# Mutating a minibinder against a phage integrase family protein

The target is a phage integrase family protein from Bacillaceae, or possibly one domain of it.

Target sequence: MTRDAIKVILEQPPKTKIGIRDRFFMIFLYGTGARVSEALNVRLKDIEIATKDPFVRILGKGNKPRCVPLLDITVENLDYYLSVYHPNGLPEDYLFYTVIKGTKDCMSVANAERFIKKYGEAARKTCSQVPENVYPHLFRHSFGAHLYRMGFPLPVIAKLLDHESLETTEIYAQTDTEMINAAFREVEESLQSQNPLELKEKKWKLADEETLAKLYGLK

Starting binder sequence: QKYKFSNFNPIEFIEENGFSQKDLFNKKKLKKIAKVLKKEYKKIKKAAKEQKDDGDDDFSEEEYKEYLSEFRLFSRIVRFLADPEGFMSQ

The predicted pose of the binder on its target:
Amino acid sequence: MTRDAIKVILEQPPKTKIGIRDRFFMIFLYGTGARVSEALNVRLKDIEIATKDPFVRILGKGNKPRCVPLLDITVENLDYYLSVYHPNGLPEDYLFYTVIKGTKDCMSVANAERFIKKYGEAARKTCSQVPENVYPHLFRHSFGAHLYRMGFPLPVIAKLLDHESLETTEIYAQTDTEMINAAFREVEESLQSQNPLELKEKKWKLADEETLAKLYGLK
Amino acid sequence: QKYKFSNFNPIEFIEENGFSQKDLFNKKKLKKIAKVLKKEYKKIKKAAKEQKDDGDDDFSEEEYKEYLSEFRLFSRIVRFLADPEGFMSQ
């Protein structure tokens, strides 16, 4: 998704309490590249905003934590959201929740998918850049594309979004220019065609190929 | 010359400072890039204050905020990649 399409989608939630949550949930997905299930498991204690370099700790698949630096716009919207949804919040509280019959309850993946699709459909009425079917992984893909347009190499983006260890930095540091350029060409082709990313096994170590596929939500 | 706050381009910036995109894979280079970014941050803040105080017709608060946001994101990622333990323990 383009940045303009995301901006129009983020204008669709009403200025109700539920709309404030739904809007910030989409901002959080875009600002962190989190999977929907990962975002729903974030607790207040996982967020570090009282530092010069704000970040969030996200538990990925297999309970492997990663650190995601936060955008300034994400922090600003987080402060507003917390004032509305967590005025007396505790460290163990989930960042995102729903209220059913006066009781806080975990927000479901299906609920998030439903409101994201609804707002995407509404946004498409005024912005042709919005895809016909908007779903949570498009925000993660859009965050990765944002980092790519900033000029970060794909292996670096893969590390930020779903790396298993810090050792992947050493692998990337040993990668020659030809392999890096080939990886960029494959991603540029995939972004244009929306095809799955596949790296030739011979040019990259096998571990890096799966990391790149995960970046684009392909596995 | 006058600082322009349209479209921060991180790769152009590091290349102007003697680095390349490949250096984003190297911890020693990342630490050097982080130092250059720290100095540039001070220049950005100073330049914006001067242009705003001087009433520069070309100065846009919205462009400046967007430029600064992209610059800070890039800087935070560089600092994280250079020293993940130090980043998380601050």

All structures and binding outcomes here come from prediction, and none has been measured.

## 1. P10G

Is this binder improved by P10G?

Result: It appears so; predicted binding improves. In the binder's first helix, Pro10 rests against target Met150, whereas Gly10 makes a backbone-to-backbone hydrogen bond with it. Glycine is flexible and has the amide hydrogen that proline lacks, either of which may allow this bond. Elsewhere, binder Ile77 gains contact with target Pro69, and binder Arg76 loses its salt bridge to target Asp53. This variant becomes the current lead.

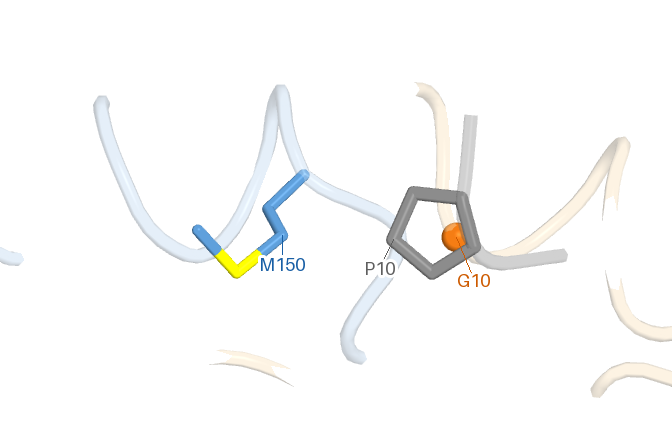
P10G beside target Met150, with the old side chain in gray, the new residue in orange and the target's residues in blue. The close-ups each come from a single predicted structure, whose polar contacts are dashed; the discussion ignores those that don't recur across predictions.

## 2. K65R

Is K65R likely to hurt the interaction with the target?

Result: No, the modelled interaction stays about the same. Lys65, in binder helix 4, forms a salt bridge with target Glu76, which Arg65 only grazes. Binder Gln21 also picks up a contact with target Trp204. The salt bridge seems dispensable, and the current lead is kept.

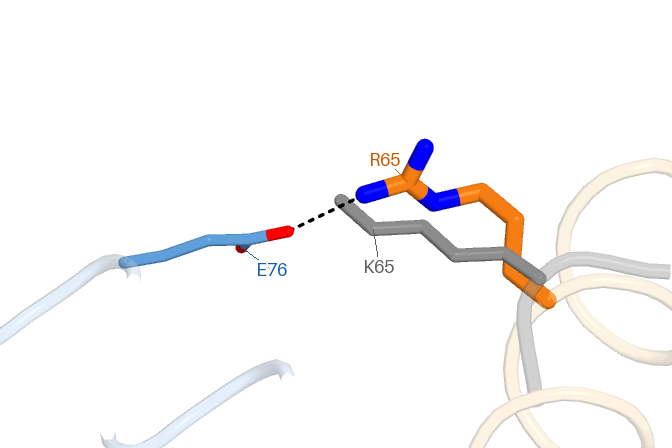
K65R with target Glu76.

## 3. K22E

Is the K22E variant better, worse or tied with the current lead?

Result: Tied, by prediction. Neither lysine nor glutamate at this position in binder helix 2 keeps a lasting contact with the target, which probably explains why reversing the charge matters so little. The mutation is not carried forward.

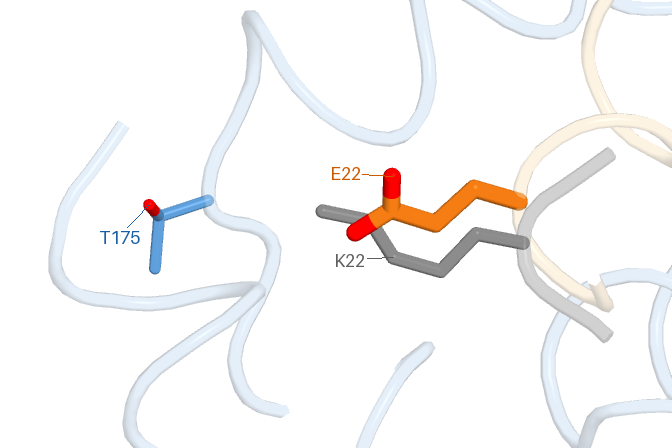
K22E with target Thr175.

## 4. E70R

Is there any binding benefit from E70R?

Result: None; it is a severe predicted liability. Glu70, in binder helix 4, hydrogen-bonds to target His146 and lies against both that residue and target Met150. With Arg70, the binder cannot be placed reliably on the target, so there are no new contacts to describe. A longer, positive side chain plausibly fails where a carboxylate can accept a hydrogen bond from histidine. Glu70 stays.

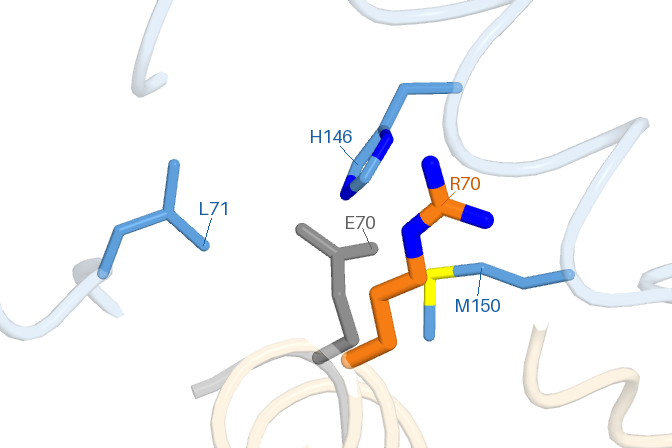
E70R with target Leu71, His146 and Met150.

## 5. R76Y

Is R76Y harmful or helpful to the complex?

Result: Harmful, according to the prediction. Arg76, in binder helix 4, lies against target Asp53 and Pro54, hydrogen-bonds to the backbone of target Leu70 and forms a salt bridge with target Asp72. Tyr76 trades all of this for packing against target Pro69.

The binder also loses the hydrogen bond from Gly10 to target Met150, the packing of Glu70 on target His146 and that of Ile77 on target Pro69, although Glu70 gains a salt bridge to target Arg3. A neutral ring seems a poor substitute for arginine beside this acidic patch, and the current lead keeps Arg76.

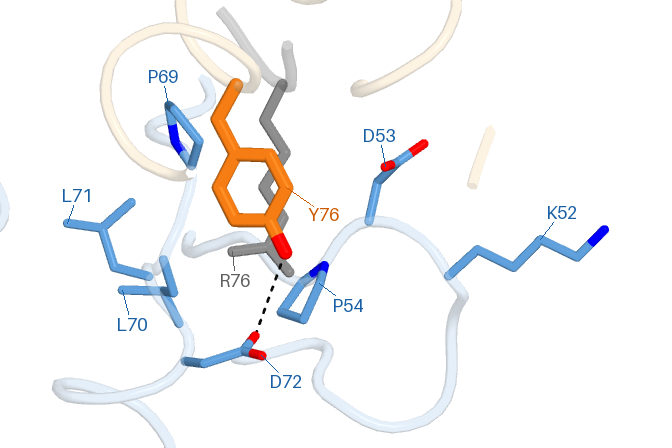
R76Y with target residues including Asp53, Pro54, Pro69, Leu70 and Asp72.

## 6. F25M

Is the binder improved by F25M?

Result: It appears so, and the predicted gain is large. Phe25, in binder helix 2, contacts target Pro153, Pro155, Val156, Tyr172 and Ile180, while Met25 keeps only the prolines. Binder Leu24 now reaches target Phe152, binder Arg76 regains its salt bridge to target Asp53, and binder Glu70 loses contact with target Met150.

Flexible methionine may fit this nonpolar surface more easily than a rigid ring and let its neighbours settle, though the contacts alone do not explain the size of the gain. The current lead is now P10G+F25M.

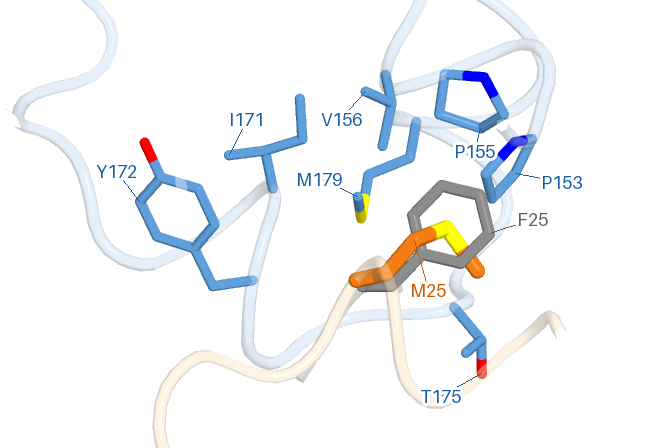
F25M with target residues including Pro153, Pro155, Val156 and Tyr172.

## 7. S20K

Would S20K be expected to weaken the interaction?

Result: No, predicted binding is essentially unchanged. Position 20 sits in a binder loop, and neither serine nor lysine engages the target steadily from there. Binder Val78 loses its contact with target Phe152 at no evident cost. The current lead stands.

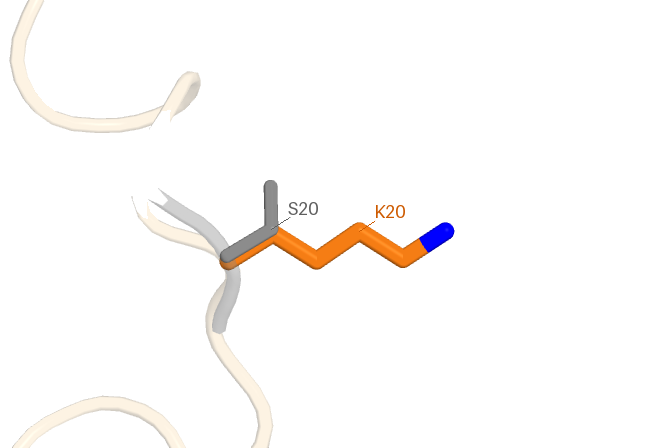
S20K, with no target residue near enough to draw.

## 8. Q21L

How does the Q21L variant compare: better, worse or a tie?

Result: Worse, as computed. Gln21, in binder helix 2, hydrogen-bonds to the backbone of target Gly151 and rests on target Pro153. Leu21 preserves the proline contact, but its side chain cannot form hydrogen bonds. That loss is the likely cause, and a new contact between binder Gln90 and target Thr51 does not make up for it. Gln21 is retained.

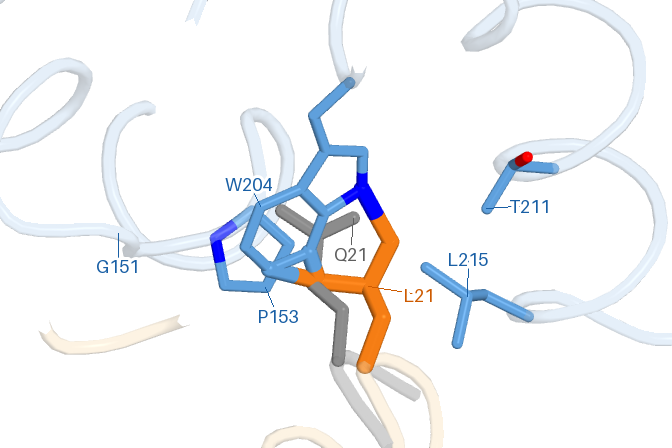
Q21L with target residues including Gly151 and Pro153, the old binder overlaid on the new pose.

## 9. N26H

Does N26H bring any binding benefit?

Result: No benefit and no harm are predicted. Asn26, in a binder loop, only brushes target Tyr172, and His26 makes a similarly faint contact with target Thr169. Binder Arg72 gains packing against target Asp72. Position 26 appears peripheral, and the mutation is set aside.

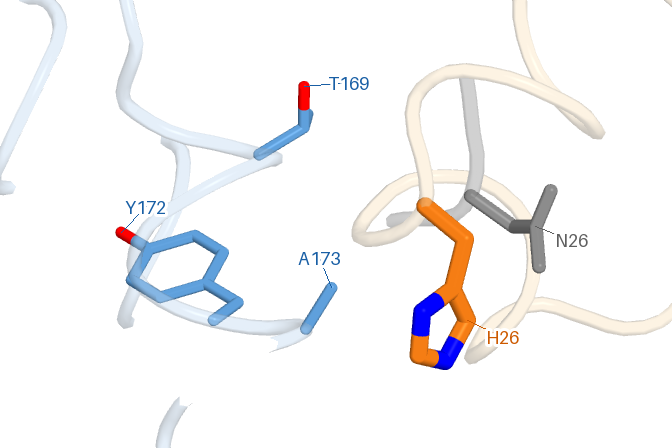
N26H with target Thr169, Tyr172 and Ala173.

## 10. L81V

Does L81V harm or help the complex?

Result: It harms predicted binding. Leu81, in binder helix 4, sits against target Val156, which the shorter Val81 scarcely reaches. Binder Ile77 shifts from target Pro69 to target Leu147, binder Phe87 loses target Cys67, and binder Arg72 gains packing against target Asp72. Leucine's reach probably helps seat this hydrophobic face, and valine is also less suited to a helix. Leu81 stays.

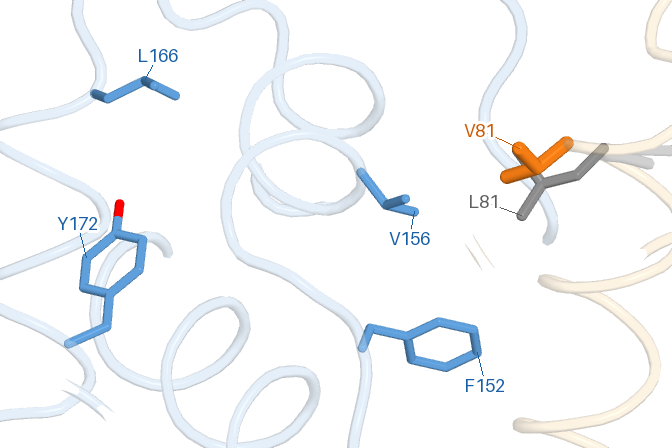
L81V with target Phe152, Val156, Leu166 and Tyr172.

## 11. Q21F

Does Q21F improve the binder?

Result: It appears not; predicted binding worsens. Binder Phe21 still touches target Pro153, but the hydrogen bond from Gln21 to the backbone of target Gly151 is gone. An aliphatic and an aromatic replacement both lose this bond and both fare worse, which suggests that the glutamine amide is what matters. The current lead is unchanged.

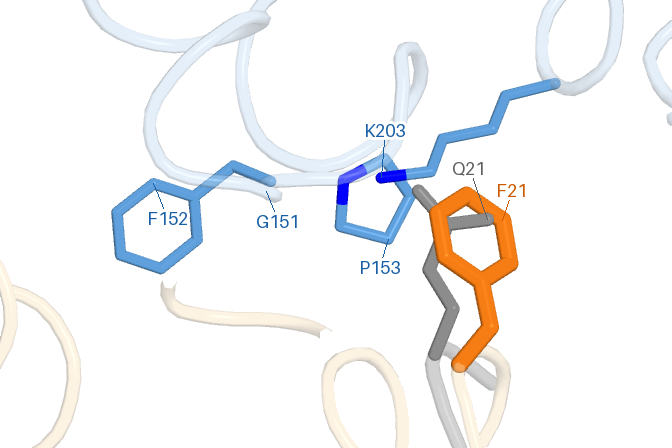
Q21F with target Gly151, Phe152, Pro153 and Lys203, the old binder overlaid on the new pose.

## 12. I11L

Is I11L likely to hurt the interaction?

Result: No, it is predicted to help. Ile11, in binder helix 1, leans on target Gly151, whereas Leu11 makes a backbone-to-backbone hydrogen bond with target Met150. Because the new bond involves the main chain, the side chain presumably acts indirectly: leucine branches farther from the backbone than isoleucine and may let the helix approach more favorably. The current lead becomes P10G+I11L+F25M.

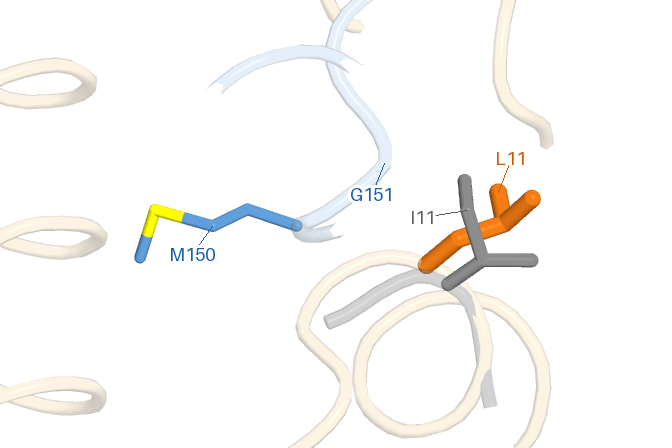
I11L with target Met150 and Gly151.

## 13. L73M

Does the L73M variant come out better, worse or tied?

Result: The prediction is a tie. Leu73, in binder helix 4, nestles against target Leu71 and Met150. Met73 keeps both and adds target His146. Binder Arg76 takes over contact with target Pro69 from binder Ile77, and binder Leu81 reaches target Phe152. Either nonpolar side chain seems to fill the site adequately, so the added contacts bring no clear gain. Leu73 remains.

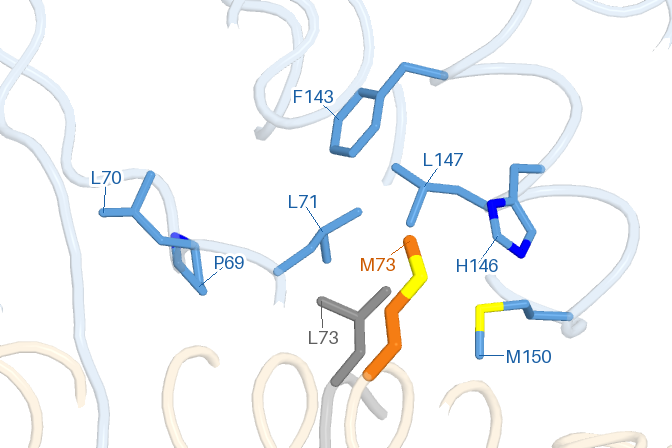
L73M with target residues including Leu71, His146 and Met150.

## 14. I14L

Is any binding benefit expected from I14L?

Result: None is expected, nor any harm. Neither Ile14 nor Leu14, in binder helix 1, holds a contact with the target. The same exchange is favorable at binder position 11, so its value apparently depends on being at the interface. The current lead keeps Ile14.

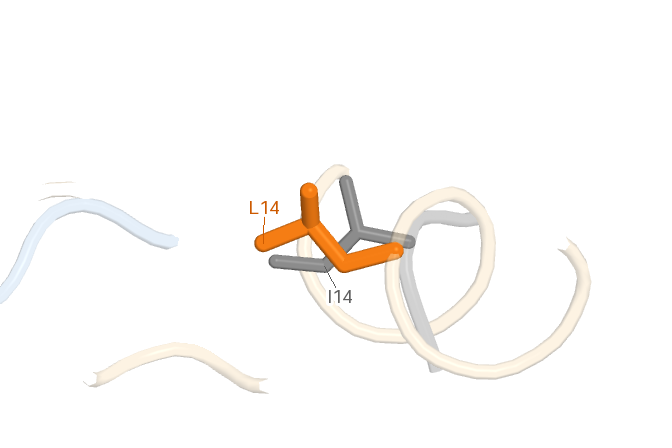
I14L, with no target residue close enough to show.

## 15. E15K

Is E15K harmful or helpful to the complex?

Result: Neither; it is roughly neutral in the prediction. This position in binder helix 1 has no stable target partner as glutamate or as lysine, so the reversed charge probably has little to act on. The mutation is dropped.

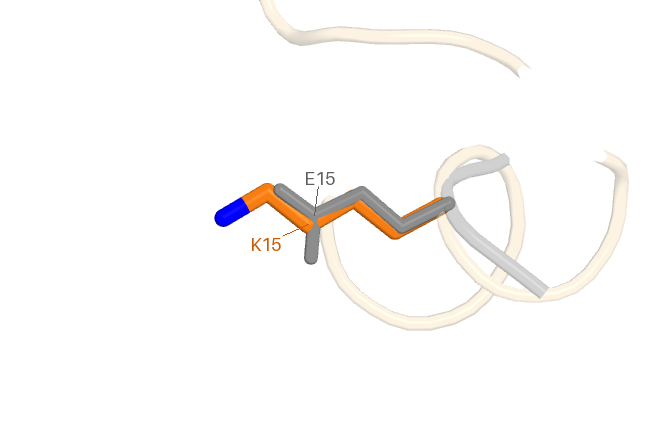
E15K, with the old binder overlaid on the new pose and no target residue near enough to draw.

## 16. S75A

Is the binder improved by S75A?

Result: It appears not; computed binding hardly changes. Ser75 lies in binder helix 4 between interface residues, yet neither it nor Ala75 makes a persistent target contact. The hydroxyl seems unimportant to the interface, and the current lead stands.

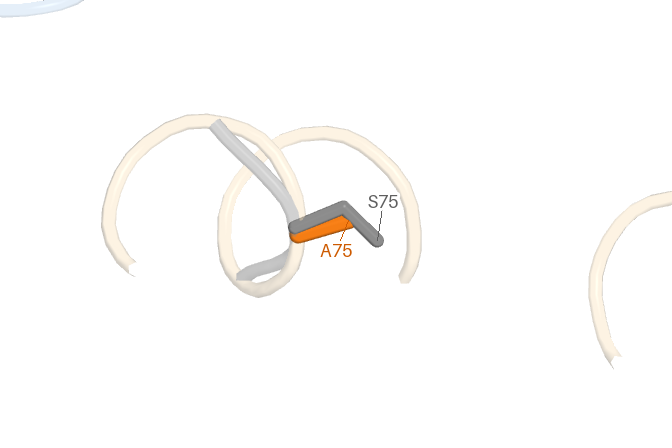
S75A, with no target residue within drawing range.

## 17. N9R

Is N9R likely to weaken the interaction with the target?

Result: No, the predicted interaction stays much the same. From a binder loop, Asn9 and Arg9 alike only skim target Arg149 and Met150, perhaps too lightly for the added charge to matter. A salt bridge appears between binder Glu66 and target Arg3 without evident benefit. Asn9 is kept.

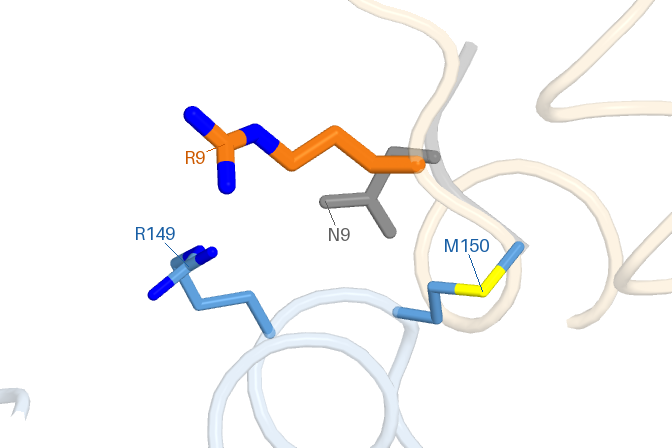
N9R with target Arg149 and Met150.

## 18. K27S

Which describes the K27S variant: better, worse or a tie?

Result: A tie, as modelled. Lys27, in binder helix 3, makes glancing contact with target Leu166 and Thr169, while Ser27 has no steady partner. Binder Glu66 again gains a salt bridge to target Arg3. The lysine's contacts seem to contribute little, and the mutation is not adopted.

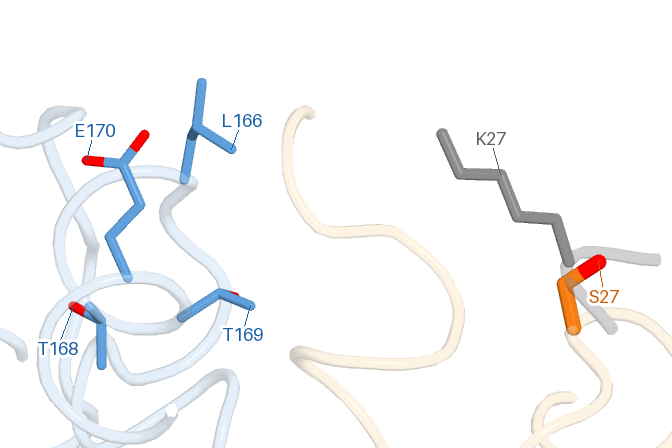
K27S with target Leu166, Thr168, Thr169 and Glu170.

## What this target wants from a binder

The best design is P10G+I11L+F25M. It is predicted to bind far better than the starting binder, and its interface is modelled with confidence.

Final binder sequence: QKYKFSNFNGLEFIEENGFSQKDLMNKKKLKKIAKVLKKEYKKIKKAAKEQKDDGDDDFSEEEYKEYLSEFRLFSRIVRFLADPEGFMSQ

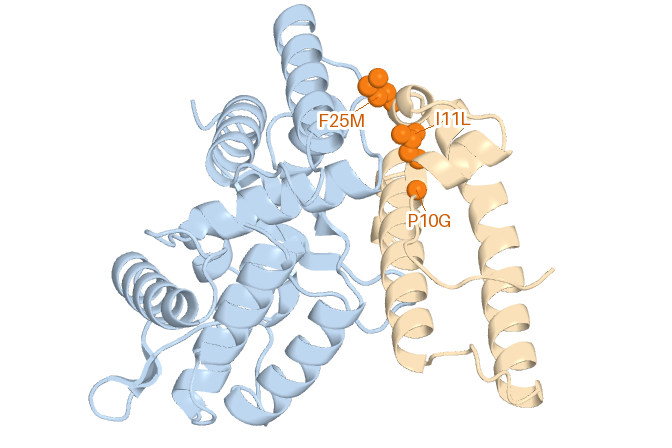
The whole final complex, with the target in pale blue, the binder in pale orange and the side chains that differ from the start as orange spheres.

The predictions favor hydrogen bonds to the target's backbone at Met150 and Gly151. Binder Gly10 and Leu11 bond to the former through their own backbone, and binder Gln21 bonds to the latter. Proline at 10, isoleucine at 11, and leucine or phenylalanine at 21 all fare worse.

On the target's nonpolar stretch from Phe152 to Val156, fit seems to count for more than bulk. Flexible methionine is strongly favored over phenylalanine at binder position 25, while position 81 prefers leucine to the shorter valine. Binder position 73, against target Leu71 and Met150, accepts leucine or methionine. Binder Leu24, Phe74, Ile77, Val78, Phe80, Phe87 and Met88 complete the modelled hydrophobic face, though no variant tests them.

Among the charged positions, the predictions favor binder Glu70 facing target His146, and binder Arg76 bridging target Asp53 and Asp72. Tyrosine at 76 and especially arginine at 70 are best avoided. Binder Arg72 and Arg79 also pair with those aspartates but are untested.

The mutations tried at binder positions 9, 14, 15, 20, 22, 26, 27, 65 and 75 make little difference. Predicted binding rests instead on backbone hydrogen bonds, well-fitted nonpolar side chains and the polar contacts of helix 4.